The target was the bacterial nucleoid-associated protein BRC22_02245.

Target sequence: MFNKLKQFKEARDKAKEMQSKLEEKEITVSKGGFTGGNVEITMNGNMDIVDIDIDQDLLDPSNKGALEKYIKKAHDKASKKMQKKMAKEMKDMGGMPDIPGMS

Starting binder sequence: PSPAARAEAEAILERHGRMLRRLIERKRKRHGNPRGPELLADPGTRRAIQSRRERARREAAERRPDLAAEYIALFDEALKRALR

In silico complex, binder last:
Amino acid sequence: MFNKLKQFKEARDKAKEMQSKLEEKEITVSKGGFTGGNVEITMNGNMDIVDIDIDQDLLDPSNKGALEKYIKKAHDKASKKMQKKMAKEMKDMGGMPDIPGMS
Amino acid sequence: PSPAARAEAEAILERHGRMLRRLIERKRKRHGNPRGPELLADPGTRRAIQSRRERARREAAERRPDLAAEYIALFDEALKRALR
């Protein structure tokens, strides 16, 4: 008879290791205009924003709308790029096929 | 401190060390490749480093609370190396 508790603990430990590896995966994206400053967002594989860099030019009150727009666009781009990255990592390990809506 | 505990501490440090080096490289590139002291003058860079350090401390404390101080000392040595 298989030791189901041992097998479950081993699967849980591998899942925790995978989560740690995904948290190590990071991407940085940038959004802005030609003459204005940029917003940079760094996102990890757990979809957390781990860093934001805003060019000082965007901190002028007259750029409030542009700043809000660039933050939203950078987050959207980072989310999509990270989802593609995670899907590729799973495919390369012989796992899940492409997820619809991510390409 | 057992050999297994030290191996686990080194593995945690290696992951956070890689991420720390990437963070330093990204911040240097953004700020015109300044030297370490000039880089640390940037509050955003200090905040990002401290956030990485706190994450390393928290993960180490969760896995081996008896070695938490040793983990932080190793992180601070890795930070010195990354800043040259």

All structures described here, and all gains, losses and neutral effects, were computed rather than measured.

## Step 1: R15Y, R18A and R30I

Three arginines in helix 1 of the binder were replaced. Arg15 had grazed the target's Glu24, Arg18 had formed a salt bridge with it, and Arg30 had paired with the target's Glu40, Asp53 and Asp55. The variant was predicted to bind far less strongly than the starting design, which remained the template for further mutation. It could not be placed reliably on the target, probably because uncharged side chains could not replace the attraction between arginine and carboxylate.

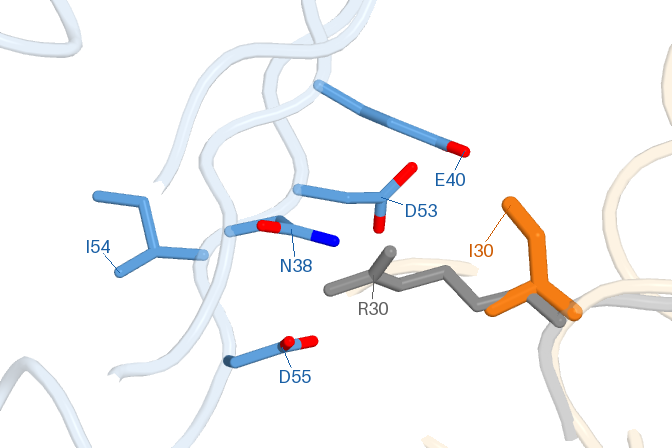
R30I, with the variant overlaid on the template's pose, showing the old side chain in gray, the new in orange, and target residues including Glu40, Asp53 and Asp55 in blue. Each close-up shows one of several predicted models, with close polar atoms joined by dashes; the text goes by what most predictions agree on, which may be fewer bonds.

## Step 2: M19V, R22Y and R55Q

In helix 1, Met19 had rested against the target's Glu24 and Arg22 had just reached it, while Arg55 in helix 3 had paired with the target's Glu23. In the prediction, the variant bound much worse. No dependable binding mode emerged. The loss of two positive charges and the shorter reach of valine may each have contributed.

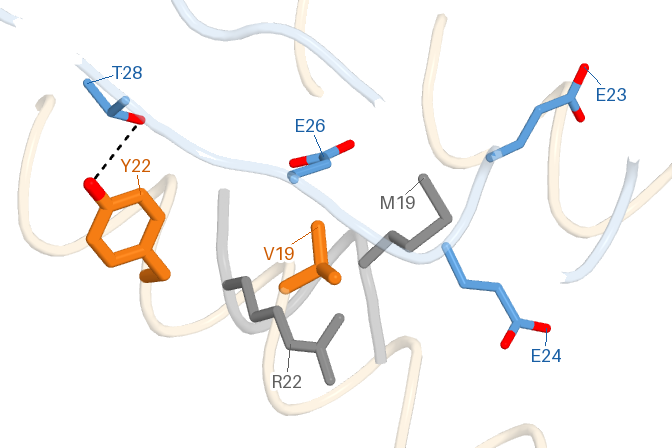
R22Y and M19V beside target residues Glu23, Glu24, Glu26 and Thr28.

## Step 3: R30D, R52P and E59D

Arg30 had engaged the acidic cluster around the target's Asp53. In helix 3, Arg52 had bridged to the target's Glu26, and Glu59 had brushed its Ser20. The variant lost much of its predicted affinity, and its contacts were left uncertain. Aspartate at position 30 would be expected to repel the cluster, while proline, lacking a backbone amide hydrogen, may have distorted helix 3.

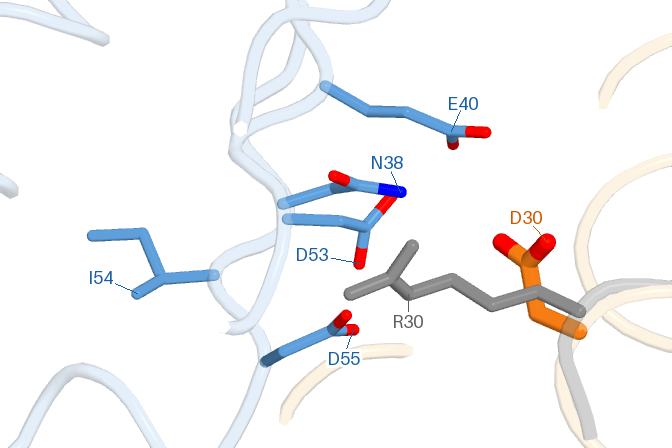
R30D, overlaid on the template's pose, near target residues Glu40, Asp53 and Asp55.

## Step 4: R18Y, R55N and R63M

Arg18 and Arg55 had paired with the target's Glu24 and Glu23, respectively, whereas Arg63 in helix 3 had no lasting partner. With these mutations present, the binder's modelled hold loosened, though less severely than in the preceding steps. The complex was poorly defined, plausibly because tyrosine and asparagine could not form salt bridges with the target's helix.

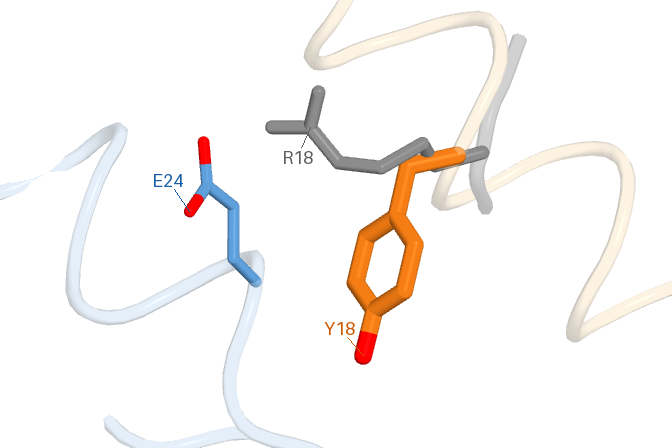
R18Y beside the target's Glu24.

## Step 5: R26K and K27E

Both helix 1 residues had formed salt bridges with Asp51 and Asp53 on a target strand, and Arg26 had also lain against the target's Thr28 and Thr42. According to the model, the mutations likely diminished binding greatly. No reliable arrangement was found. Glu27 would have faced two like charges, and lysine lacks arginine's flat guanidinium group, but the two effects could not be separated.

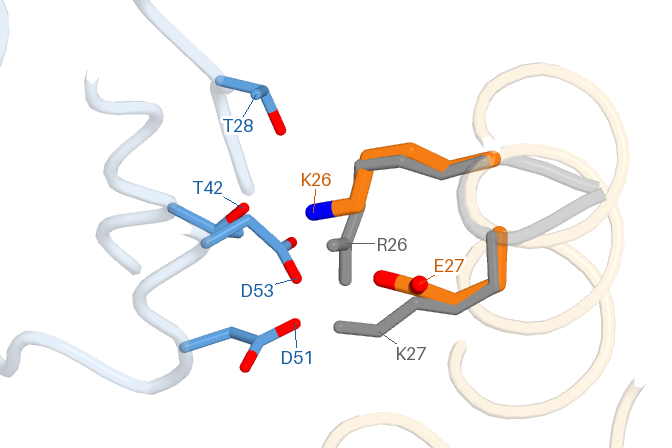
R26K and K27E, overlaid on the template's pose, with target residues Thr28, Thr42, Asp51 and Asp53.

## Step 6: R22K, K27H and R55V

Arg22 had lightly touched the target's Glu24, Lys27 had paired with its Asp51 and Asp53, and Arg55 with its Glu23. Relative to the template, computed binding was far weaker. The new contacts could not be assigned. Histidine is mostly uncharged at neutral pH and valine is nonpolar, so both binder helices at the interface probably lost electrostatic support.

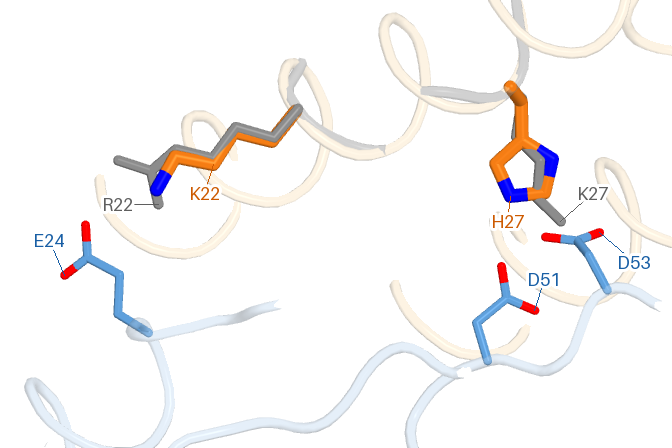
R22K and K27H, overlaid on the template's pose, with target residues Glu24, Asp51 and Asp53.

## Step 7: R30K, R55K and R63P

Lysine replaced Arg30, which had reached into the target's acidic cluster, and Arg55, the partner of its Glu23. Proline replaced the unengaged Arg63. When binding was assessed computationally, the variant fell far below the template and had no well-defined position. Since positions 30 and 55 kept their charge, arginine's reach and hydrogen-bonding geometry may have mattered, although proline in helix 3 could equally have been responsible.

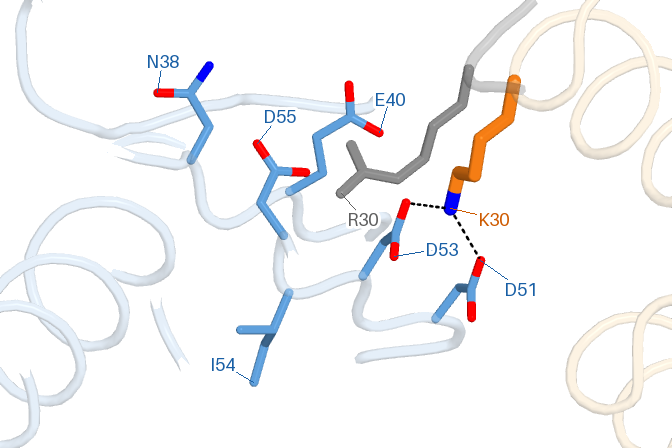
R30K among target residues including Glu40, Asp53 and Asp55.

## Step 8: R18Y and R55P

These mutations removed the arginines that had bridged to Glu24 and Glu23 on the target's helix. The variant was predicted to bind worse, and its placement was uncertain. The decline resembled that of step 4, suggesting that the shared loss of these arginines mattered more than whether asparagine or proline occupied position 55.

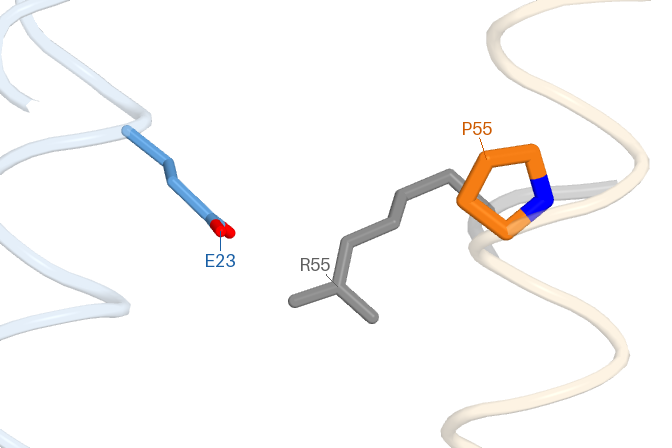
R55P beside the target's Glu23.

## Step 9: H16Q and H31R

Two histidines in helix 1 were replaced, neither of which had made persistent contact with the target. The variant gained predicted affinity and became the template. Gln16 stayed unengaged, but Arg31 formed a salt bridge with the target's Asp53. The binder's Arg26 gave up its own bridge to Asp53 and gained a hydrogen bond to the target's Thr42. Added positive charge beside the acidic strand was the likeliest explanation, although H31R was not tested alone.

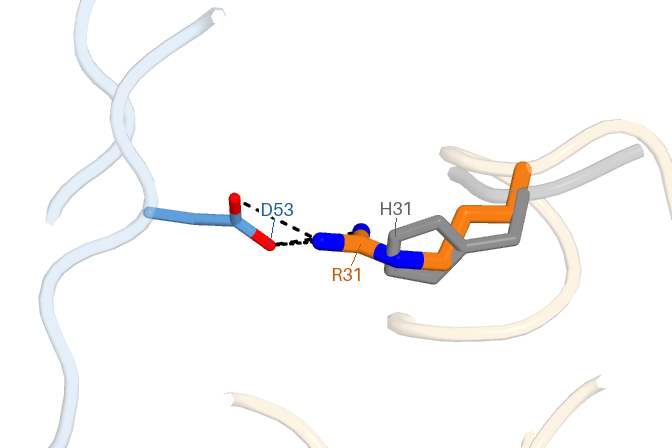
H31R beside the target's Asp53.

## Step 10: M19L, K27R and E59N

Met19 had leaned on the target's Glu24, Lys27 had paired with its Asp51 and Asp53, and Glu59 had skirted its Ser20. With the three mutations in place, the binder's predicted hold tightened, and all were carried forward.

Leu19 lay against both Glu24 and Glu26 of the target, and Asn59 hydrogen-bonded to its Glu23. Arg27 kept the lysine's salt bridges, pressed against Asp53 and donated a hydrogen bond to the backbone of the target's Ile52. Elsewhere in the binder, Arg15 replaced Arg18 in bridging to Glu24, Arg22 lost a hydrogen bond to that residue's backbone, and Arg26 lost its bridge to Asp51. Arginine's ability to engage carboxylates and backbone together may have helped, but no single mutation could be credited.

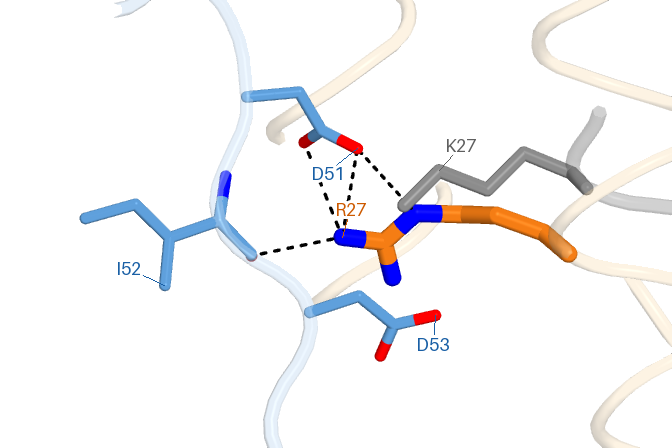
K27R with target residues Asp51, Ile52 and Asp53.

## Step 11: D66E and I72L

Neither Asp66, in a binder loop, nor Ile72, in helix 4, had consistently touched the target. The model indicated that the mutations likely had little effect on binding, and they were not retained. The new residues were likewise unengaged, so these conservative exchanges presumably left the interface undisturbed.

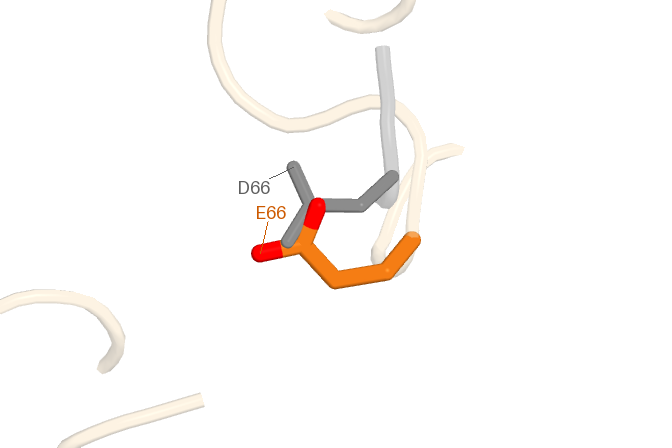
D66E, with no target residue near enough to be drawn.

## Step 12: R31Y and A48R

Arg31 had bridged to the target's Asp53, and Ala48 in helix 3 had made glancing contact with its Asp51. Against the template, predicted binding was much weaker, with no trustworthy geometry for the complex. Net charge was unchanged, which suggested that its location mattered. Tyrosine could not keep the salt bridge, and arginine may have been too bulky for position 48.

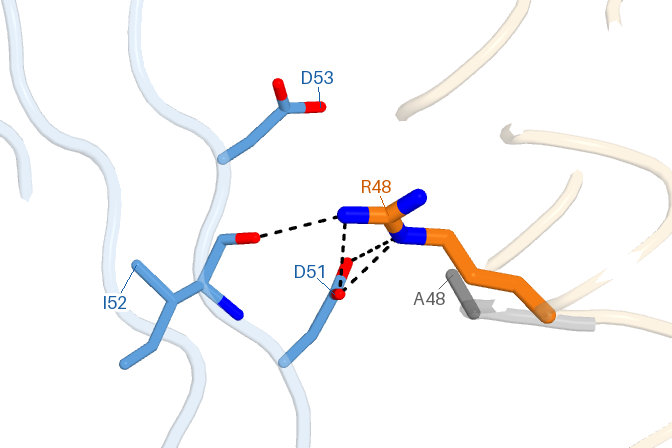
A48R near target residues Asp51, Ile52 and Asp53.

## Step 13: L19F, L23A and R27E

In helix 1, Leu19 had contacted the target's Glu24 and Glu26, Leu23 had grazed its Asp51, and Arg27 had engaged its strand from Asp51 to Asp53. The variant was computed to bind far less strongly than the template, and its interface was unresolved. As in step 5, glutamate at position 27 probably repelled the aspartates, although altered packing at positions 19 and 23 may have added to the loss.

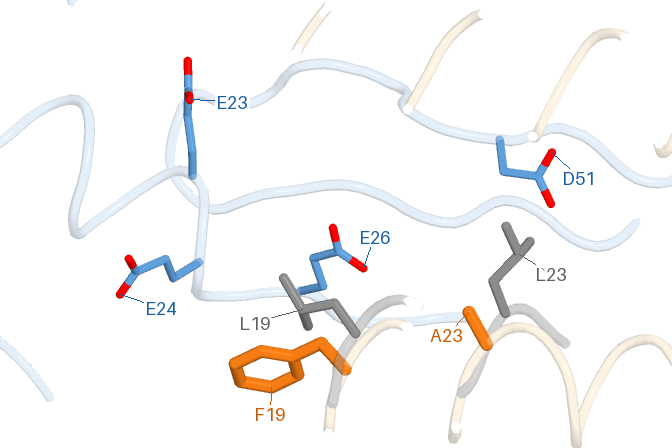
L19F and L23A, overlaid on the template's pose, with target residues Glu23, Glu24, Glu26 and Asp51.

## Step 14: R26V and R63V

In this template, Arg26 had rested on the target's Thr28 and hydrogen-bonded to its Thr42, while Arg63 had come to lie against its Ser20 and hydrogen-bond to it. The variant probably bound much worse, judging by the prediction, which settled on no clear orientation. Valine is short, cannot hydrogen-bond through its side chain and suits helices less well than arginine, any of which could have been costly.

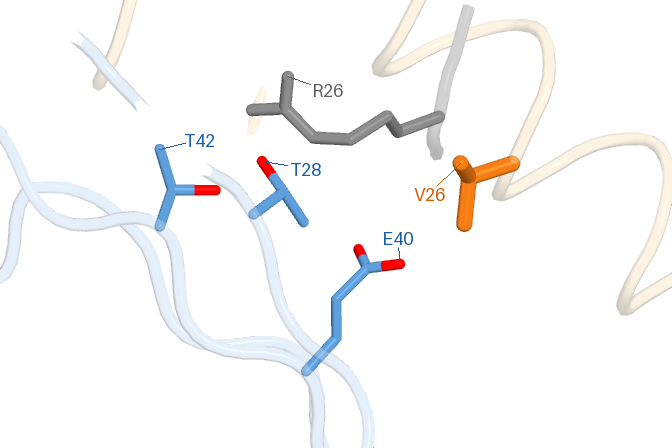
R26V near target residues Thr28, Glu40 and Thr42.

## Step 15: N59E, A60L and A82L

Asn59, here returned to glutamate, had hydrogen-bonded to the target's Glu23. Ala60 in helix 3 and Ala82 in helix 4 had made no stable contact. The variant gained computed affinity and was adopted as the template.

Neither leucine engaged the target, and Glu59 sat close to the like charge of Glu23, so these residues' contacts did not explain the gain. Elsewhere, the binder's Arg18 took back the bridge to the target's Glu24 from Arg15, while Arg22 regained its hydrogen bond to the Glu24 backbone and paired with the target's Glu26. An indirect effect on helix stability or packing was possible.

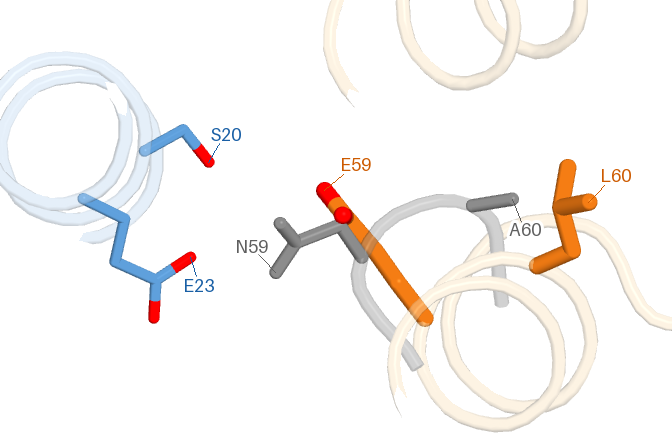
N59E and A60L near target residues Ser20 and Glu23.

## Step 16: G17W, L19E and R30A

Gly17 in helix 1 had no regular partner, and Leu19 had lain against the target's Glu24 and Glu26. Arg30 had touched the target's Glu40, bridged to its Asp53 and Asp55, and hydrogen-bonded to the Asp53 backbone. With these mutations, the predicted hold loosened sharply, and the template was kept. No credible complex emerged. Alanine could hardly have replaced the arginine's interactions, and Glu19 would have faced like charges; the tryptophan's part was unclear.

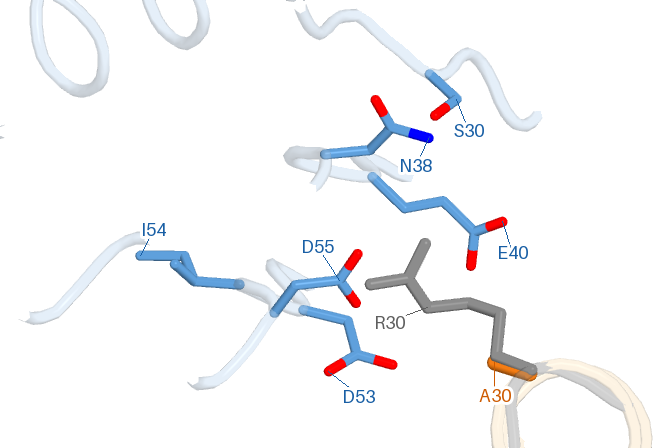
R30A, overlaid on the template's pose, with target residues including Glu40, Asp53 and Asp55.

## The final design and the target's preferences

The best design was that of step 15, which was predicted to bind far better than the starting sequence. It carried H16Q, M19L, K27R, H31R, A60L and A82L.

Final binder sequence: PSPAARAEAEAILERQGRLLRRLIERRRKRRGNPRGPELLADPGTRRAIQSRRERARRELAERRPDLAAEYIALFDEALKRLLR

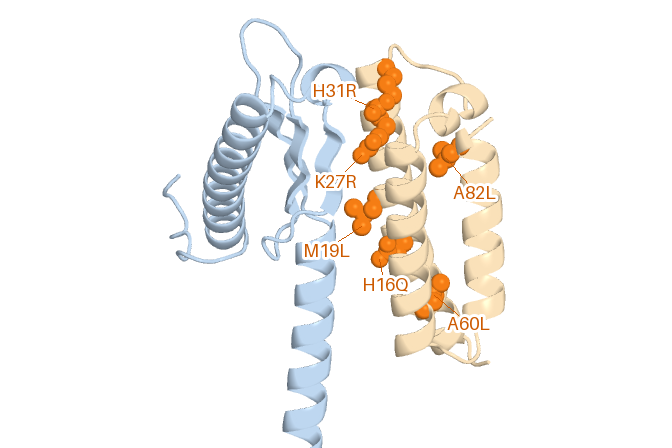
The final complex, with the target in pale blue, the binder in pale orange and side chains that differ from the start as orange spheres.

The predictions favored a binder that met this acidic surface with well-placed arginines. In helix 1, Arg26, Arg27, Arg30 and Arg31 together engaged the target's Asp51, Asp53 and Asp55, with further hydrogen bonds to its strand backbone and Thr42. The binder's Arg15, Arg18 and Arg22 gathered around the target's Glu24, beside a medium-sized nonpolar side chain, Leu19. From helix 3, Arg52 and Arg55 paired with the target's Glu26 and Glu23, respectively. Position 59 showed no clear preference between asparagine and glutamate.

The predictions disfavored variants with acidic residues at binder positions 19, 27 or 30, uncharged replacements for interface arginines, or proline in helix 3. Variants that substituted lysine for those arginines, or moved a charge from position 31 to 48, also fared poorly. Because every step combined mutations, these preferences remained inferences about individual positions, but together they favored keeping the arginine network intact and reinforcing it near the target's Asp53.